# Shaping a Minibinder for Flavodoxin

The target was flavodoxin from Bacillota.

Target sequence: MVEIVYWSGTGNTEAMASVIEKAVKDEGKEVECVCFENTDADSVAAHDVIIMGCPAMGAEVLEETVVQPFFDELKGKLSGKKVGLFGSYGWGTGEWMENWVAAVKEAGAVFIDPAVIVNGAPEDITDCTALGKAAAALA

Starting minibinder: SRIRRLEYRIVFVRTELAYNEMYFEGLVRAGKATPEEREKYERPKRSYEAALVRLEAELAEARAQ

In silico complex, binder last:
Amino acid sequence: MVEIVYWSGTGNTEAMASVIEKAVKDEGKEVECVCFENTDADSVAAHDVIIMGCPAMGAEVLEETVVQPFFDELKGKLSGKKVGLFGSYGWGTGEWMENWVAAVKEAGAVFIDPAVIVNGAPEDITDCTALGKAAAALA
Amino acid sequence: SRIRRLEYRIVFVRTELAYNEMYFEGLVRAGKATPEEREKYERPKRSYEAALVRLEAELAEARAQ
């Protein structure tokens, strides 16, 4: 089973999560898609294949009230897990995602390369679909 | 709560709209507002404006219950 967990402010990251979820289902694998606000680090860490989503916030950081504290707890539990990352941005250079990828790798995860980022809404769904397929192959 | 989550998301979207505009205006002042950069500004802006309409309606509905 693939675990997808995300936070979304505008709905763009949520739309990405929906595309990824559909791609996992289309590959015949079970998938759970939940908001960070509705789960916890132990529940997410119970899965071998995890995909996390968060938009770029302010100064190109993770969402600070829910996602950052969640990830701080989760990262100690990621060794050996297969982890993918995604998110939407409005401006900037994608630095938040570069830092998040580095942190996931440093935690000992097997990173599902590449991270998927989209400027605004996910109109071209190719990269999100590919991420879901890659995750399904590892489940 | 749902109301507090909606309020937070509305503040986030309004803040992102403001930063997106400031970032793009900085490109214009620097002579770097190419058609590509303008589209990268306008695409998120369209989605943020649509999100505000939706979130404001959801908040009004939640408060009426």

Every structure and binding outcome here came from computational prediction, and none was measured.

## Along the two helices

The first candidate, R5G+R43V, was predicted to diminish binding relative to the starting design. On the binder's first helix, R5 had grazed target E37 and N38, while R43, on the second, had hydrogen-bonded to target N119. Valine's side chain cannot make that bond, but no reliable model of the complex emerged, and neither swap could be singled out.

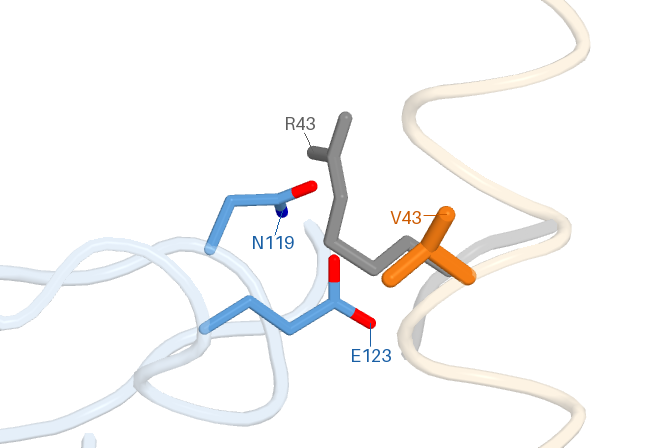
R43V is shown near target N119 and E123, with the old side chain in gray, the new one in orange and target residues in blue. Each close-up shows one of several predicted models, with close polar atoms joined by dashes; some don't hold up in repeat predictions, and the text doesn't count them.

With R9L+F12H, both on the first helix, predicted binding was essentially unchanged. Leucine traded arginine's salt bridge to target E37 and hydrogen bond to the S8 backbone for packing against W7 and G9. Histidine kept only target M57 among phenylalanine's partners. A new salt bridge from binder R5 to target E37 may have compensated. The starting design stayed.

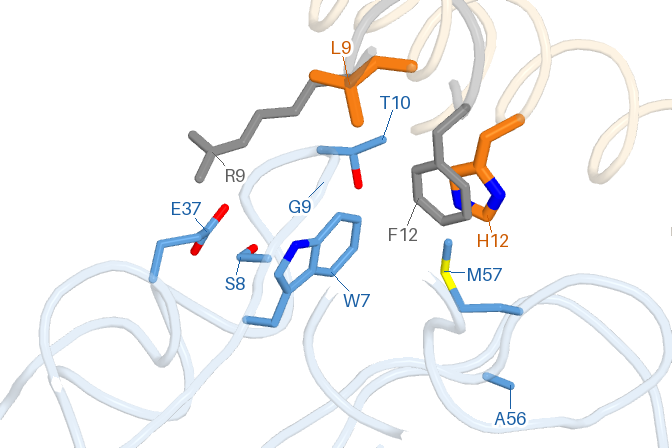
R9L+F12H is shown with target W7, S8, G9, E37 and M57.

P44D, on the second helix, was predicted to destabilize the complex. Proline had rested against the target's loops at G90, N119 and G120. Aspartate is costly to shield from water and may have suited that spot poorly, although the modelled complex was too uncertain to show its contacts.

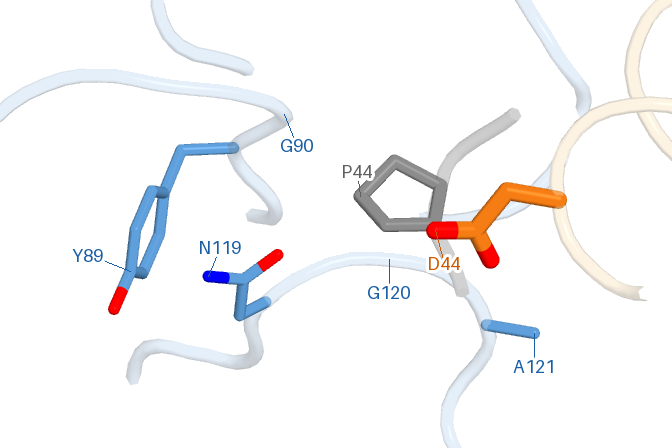
P44D appears beside target G90, N119 and G120.

For R43Q+A51T, predicted affinity decreased sharply. These second-helix swaps replaced the arginine bonded to target N119 and the small alanine lying against target T10. A branched threonine might have crowded that surface, but the binder could not be placed with confidence, so the cause remained open.

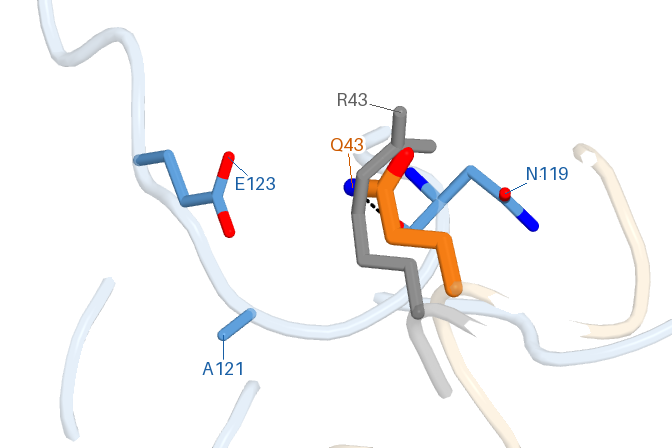
R43Q appears near target N119, A121 and E123.

Y8R+N20G, on the first helix, was predicted to boost binding. Tyrosine had touched target W7 and hydrogen-bonded to E63; arginine instead formed a salt bridge with E37 and leaned on V66. Binder position 20 only skimmed the target before and after, while binder R9 gained packing against target W7 and G9. Charge pairing was a plausible explanation, though neither swap was tested alone. This became the best design so far.

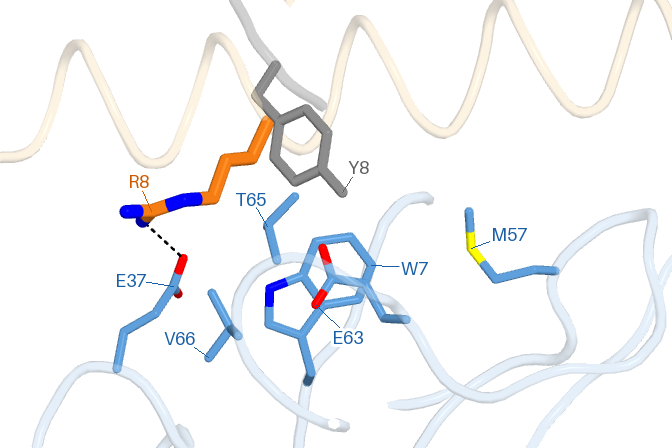
Y8R is drawn among target W7, E37, E63 and V66.

## Around target G90 and W91

R8Q+Y48R left predicted binding about the same and was not kept. Glutamine exchanged the salt bridge to target E37 for a hydrogen bond to T65. On the second helix, arginine gave up tyrosine's packing against target T10, G90 and W91 and its bond to the G90 backbone. New hydrogen bonds from binder R5 to target N38 and the E37 backbone may have offset the losses.

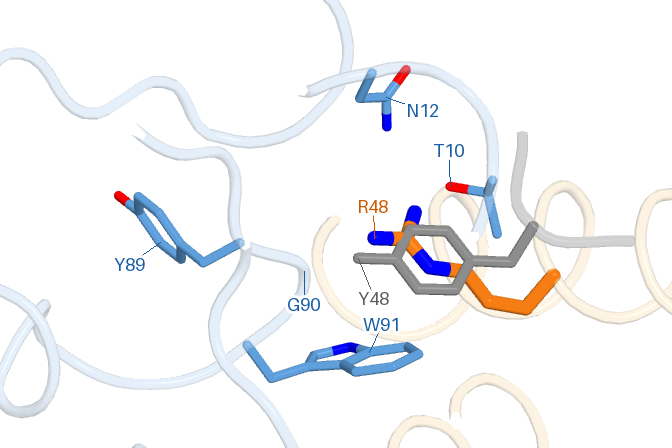
Y48R is drawn with target T10, N12, G90 and W91.

Predicted binding was reduced by G20I+R54L. Isoleucine settled against target W91, which glycine had scarcely reached, but leucine, on the second helix, lost arginine's hydrogen bond to the target T10 backbone. The backbones of binder K40 and Y41 also lost their bonds to target W91. Added nonpolar contact apparently did not make up for these losses.

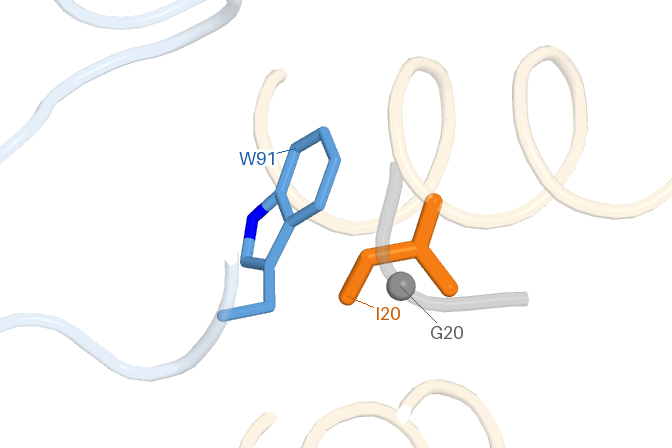
G20I is shown next to target W91.

The next candidate, G20R+Y23Q, was predicted to destabilize the complex. Arginine reached the backbone of target G58 and lay against W91, while glutamine, one helical turn along, lost tyrosine's contact with that tryptophan. Binder Y41 also left target W91, and binder R43 lost its bond to target N119. Aromatic packing may have been worth more than the contacts gained.

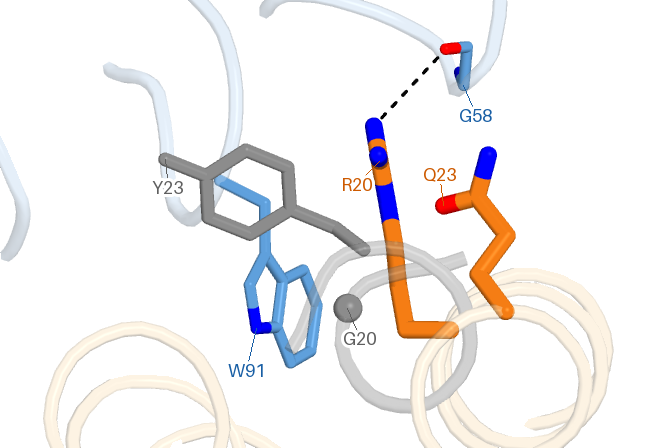
G20R+Y23Q is shown with target G58 and W91.

With R9M+Y48F, predicted affinity decreased. Methionine retained contact with target G9 but lost W7, the S8 backbone bond and the E37 salt bridge. Phenylalanine preserved tyrosine's packing but lacked the hydroxyl to bond with the target G90 backbone. Both helices thus lost polar interactions, and either swap could have been responsible.

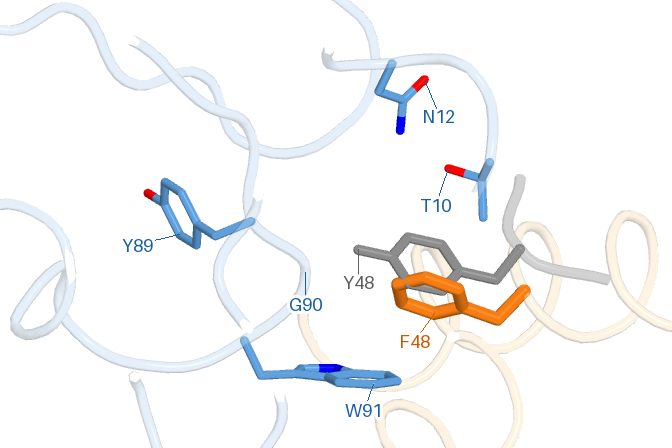
Y48F appears alongside target T10, G90 and W91.

## The first helix and the loops near target W7 and M57

E16Q was predicted to boost binding greatly. Glutamine, like glutamate before it, lay against target M57 and hydrogen-bonded to the G58 backbone, so its own contacts did not explain the gain. Removing a negative charge beside an acidic target may have helped, as may the amide's ability to donate hydrogen bonds. Elsewhere, binder R5, T15 and K45 gained contacts with target N38, M57 and W91, respectively. E16Q joined Y8R+N20G in the best design so far.

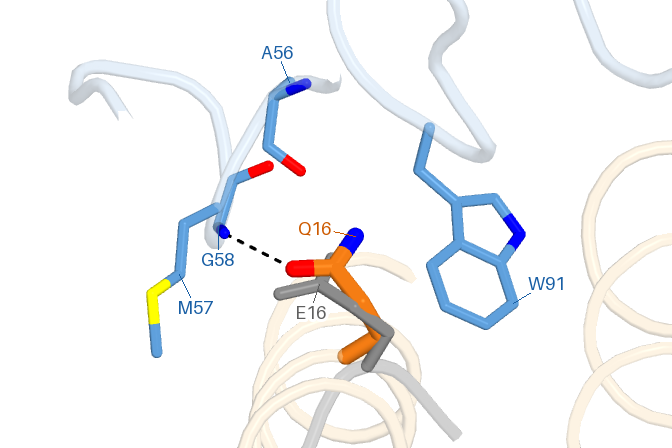
E16Q is drawn with target A56, M57, G58 and W91.

Predicted binding was greatly reduced with R5S+Y19M. Serine hydrogen-bonded to target E37 but lost arginine's bond to N38. Tyrosine had spanned target G58, A59 and W91, whereas methionine touched only G58. A broad ring may have bridged these loops better than a flexible chain, although its contribution could not be separated from the other swap.

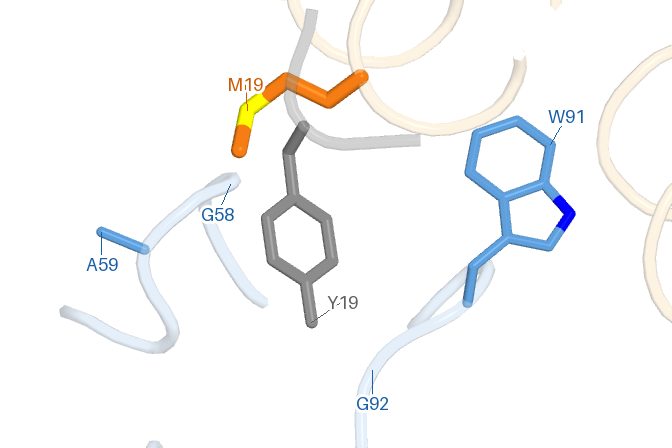
Y19M appears with target G58, A59 and W91.

F12Q was predicted to destabilize the complex severely. Phenylalanine had nestled among target W7, G9, P55 and M57. Glutamine kept W7 and M57 and added a hydrogen bond to target E63, but lost G9 and P55. Binder R5 and R8 lost contacts too. This largely nonpolar patch seemed to favor a ring over a flexible amide.

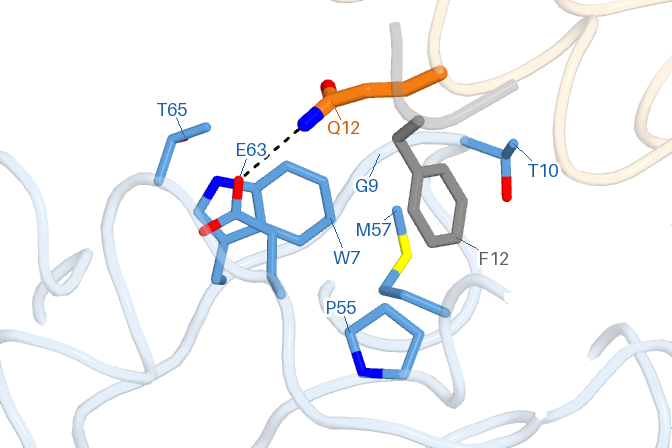
F12Q is shown among target W7, G9, P55, M57 and E63.

After R9K, predicted affinity held about steady. Lysine kept only the contact with target G9, giving up arginine's interactions with W7, S8 and E37. However, it preserved the positive charge, and binder R5 took up a salt bridge with target E37, which may have covered the loss. The best design so far retained arginine.

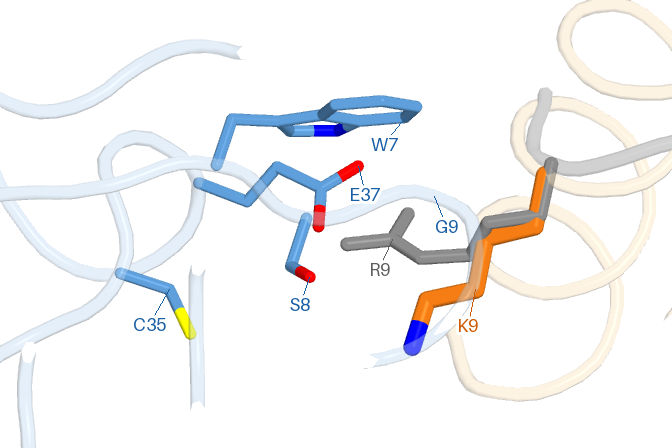
R9K is drawn near target W7, S8, G9 and E37.

R8F was predicted to diminish binding substantially. Phenylalanine lay against target W7 and E63, much as the original tyrosine had, and lost the E37 salt bridge and V66 contact. Since glutamine had been tolerated here in a paired swap, the position appeared to prefer a flexible polar side chain to an aromatic one, without strictly requiring a charge.

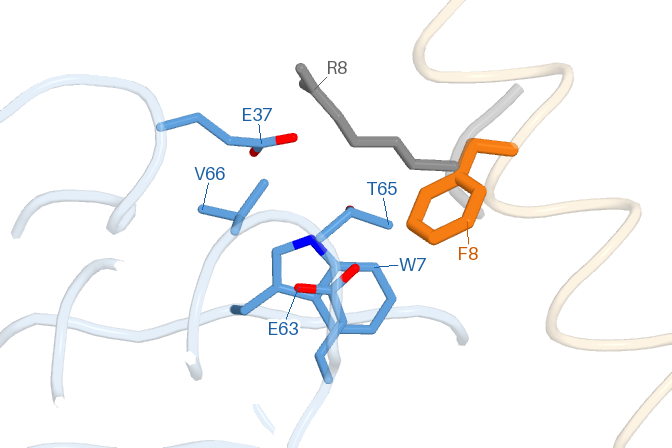
R8F appears among target W7, E37, E63 and V66.

## The second helix facing target W91 and T10

With K45A, predicted binding was effectively unchanged. Lysine had rested against target W91, and the shorter alanine only brushed it, while binder Q16 gained a hydrogen bond to the target A56 backbone. The lysine contact therefore seemed dispensable, but the swap offered no clear advantage and was not carried forward.

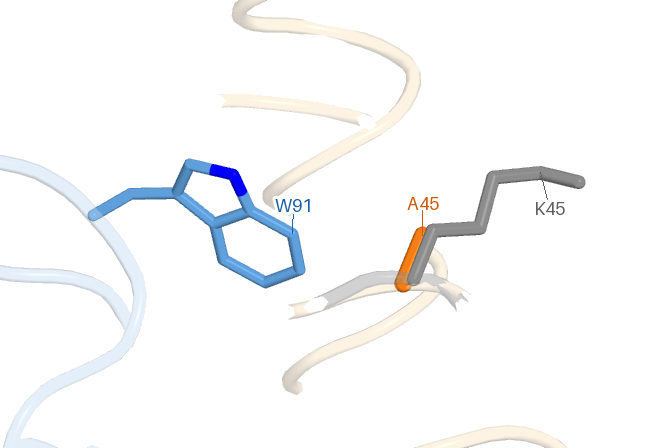
K45A is shown beside target W91.

Predicted affinity decreased for Y48R+R54Y. At binder position 48, arginine kept target W91 but lost T10 and G90. At position 54, a faint contact with target T10 gave way to no consistent contact. Binder Q16 also shifted from target M57 and G58 to the A56 backbone. Because Y48R had been tolerated alongside R8Q, the decline may have reflected R54Y or the changed surroundings.

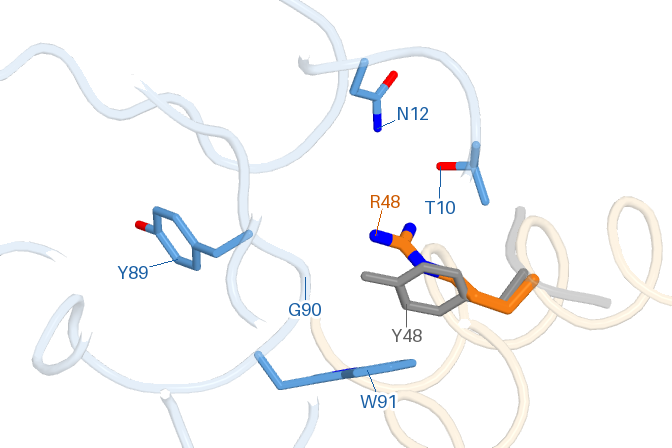
Y48R is shown near target T10, Y89, G90 and W91.

## The patch around target G9

R9L, this time alone, was predicted to destabilize the complex strongly. Leucine touched only target G9, losing W7, the S8 backbone bond and the E37 salt bridge. Binder R5 and R8 lost their hold on target E37 as well. Both earlier neutral candidates at this position, R9K and R9L+F12H, had gained a salt bridge from binder R5, suggesting that losing R9 was tolerable when a neighbor compensated.

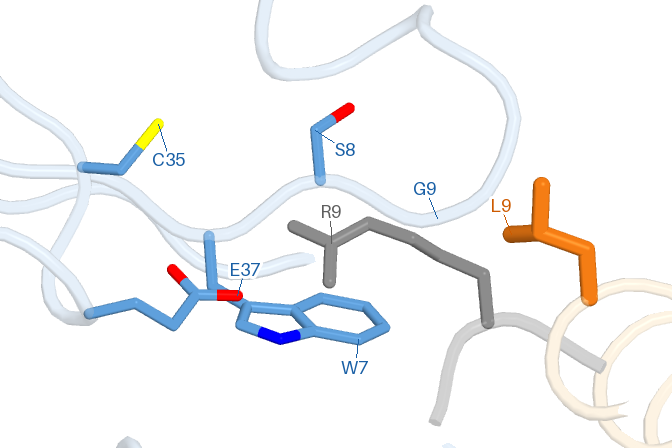
R9L appears with target W7, S8, G9 and E37.

With F12Y+S47E, predicted binding was improved. Tyrosine preserved the ring's contacts with target W7, G9, P55 and M57, and added packing and a backbone hydrogen bond at A56. On the second helix, glutamate only grazed target N12 and G120, where serine had lacked a steady partner. Binder R43 and R54 regained bonds to target N119 and T10, while contacts around target W91 rearranged. The tyrosine hydroxyl was a plausible contributor, though its effect was not isolated. Both swaps were kept.

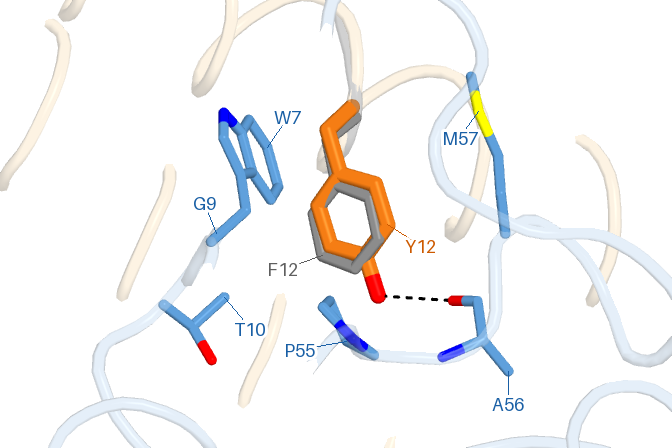
F12Y is drawn among target W7, G9, P55, A56 and M57.

## The whole interface

The best design overall carried Y8R+F12Y+E16Q+N20G+S47E, and its predicted binding was greatly improved over the start, with a confidently modelled interface.

Final minibinder: SRIRRLERRIVYVRTQLAYGEMYFEGLVRAGKATPEEREKYERPKREYEAALVRLEAELAEARAQ

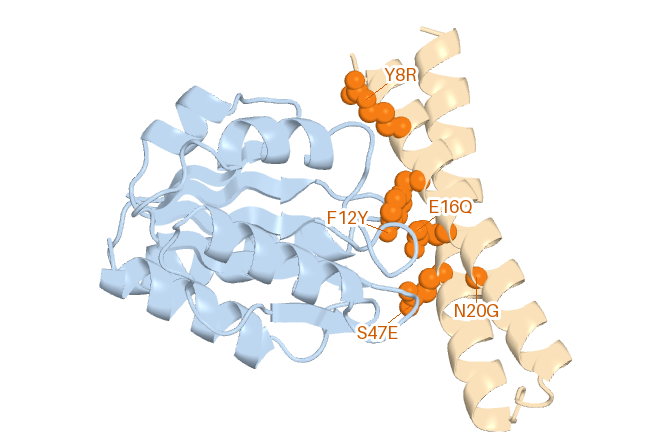
The final complex is shown with the target in pale blue, the binder in pale orange and side chains that differ from the start as orange spheres.

On the binder's first helix, the predictions favored arginines at positions 5, 8 and 9 around target E37, with lysine tolerated at 9. They favored an aromatic ring at position 12, between target W7 and M57, where tyrosine could also reach the A56 backbone. The clearest gain from a single swap came from neutral glutamine in place of glutamate at position 16, beside target M57 and G58.

Around target W91, the favored design kept binder tyrosines at 19, 41 and 48, proline at 44 and glycine at 20. It also kept a small alanine at 51 against target T10, and arginines at 43 and 54 bonded to target N119 and T10. Support for most of these choices came only from paired swaps or modelled contacts.

The predictions disfavored phenylalanine at binder position 8, an uncompensated loss of charge at 9, glutamine at 12 and aspartate at 44. Overall, they favored positive charge near target E37, rings against its loops and uncharged hydrogen-bonding groups along the backbone from A56 to G58.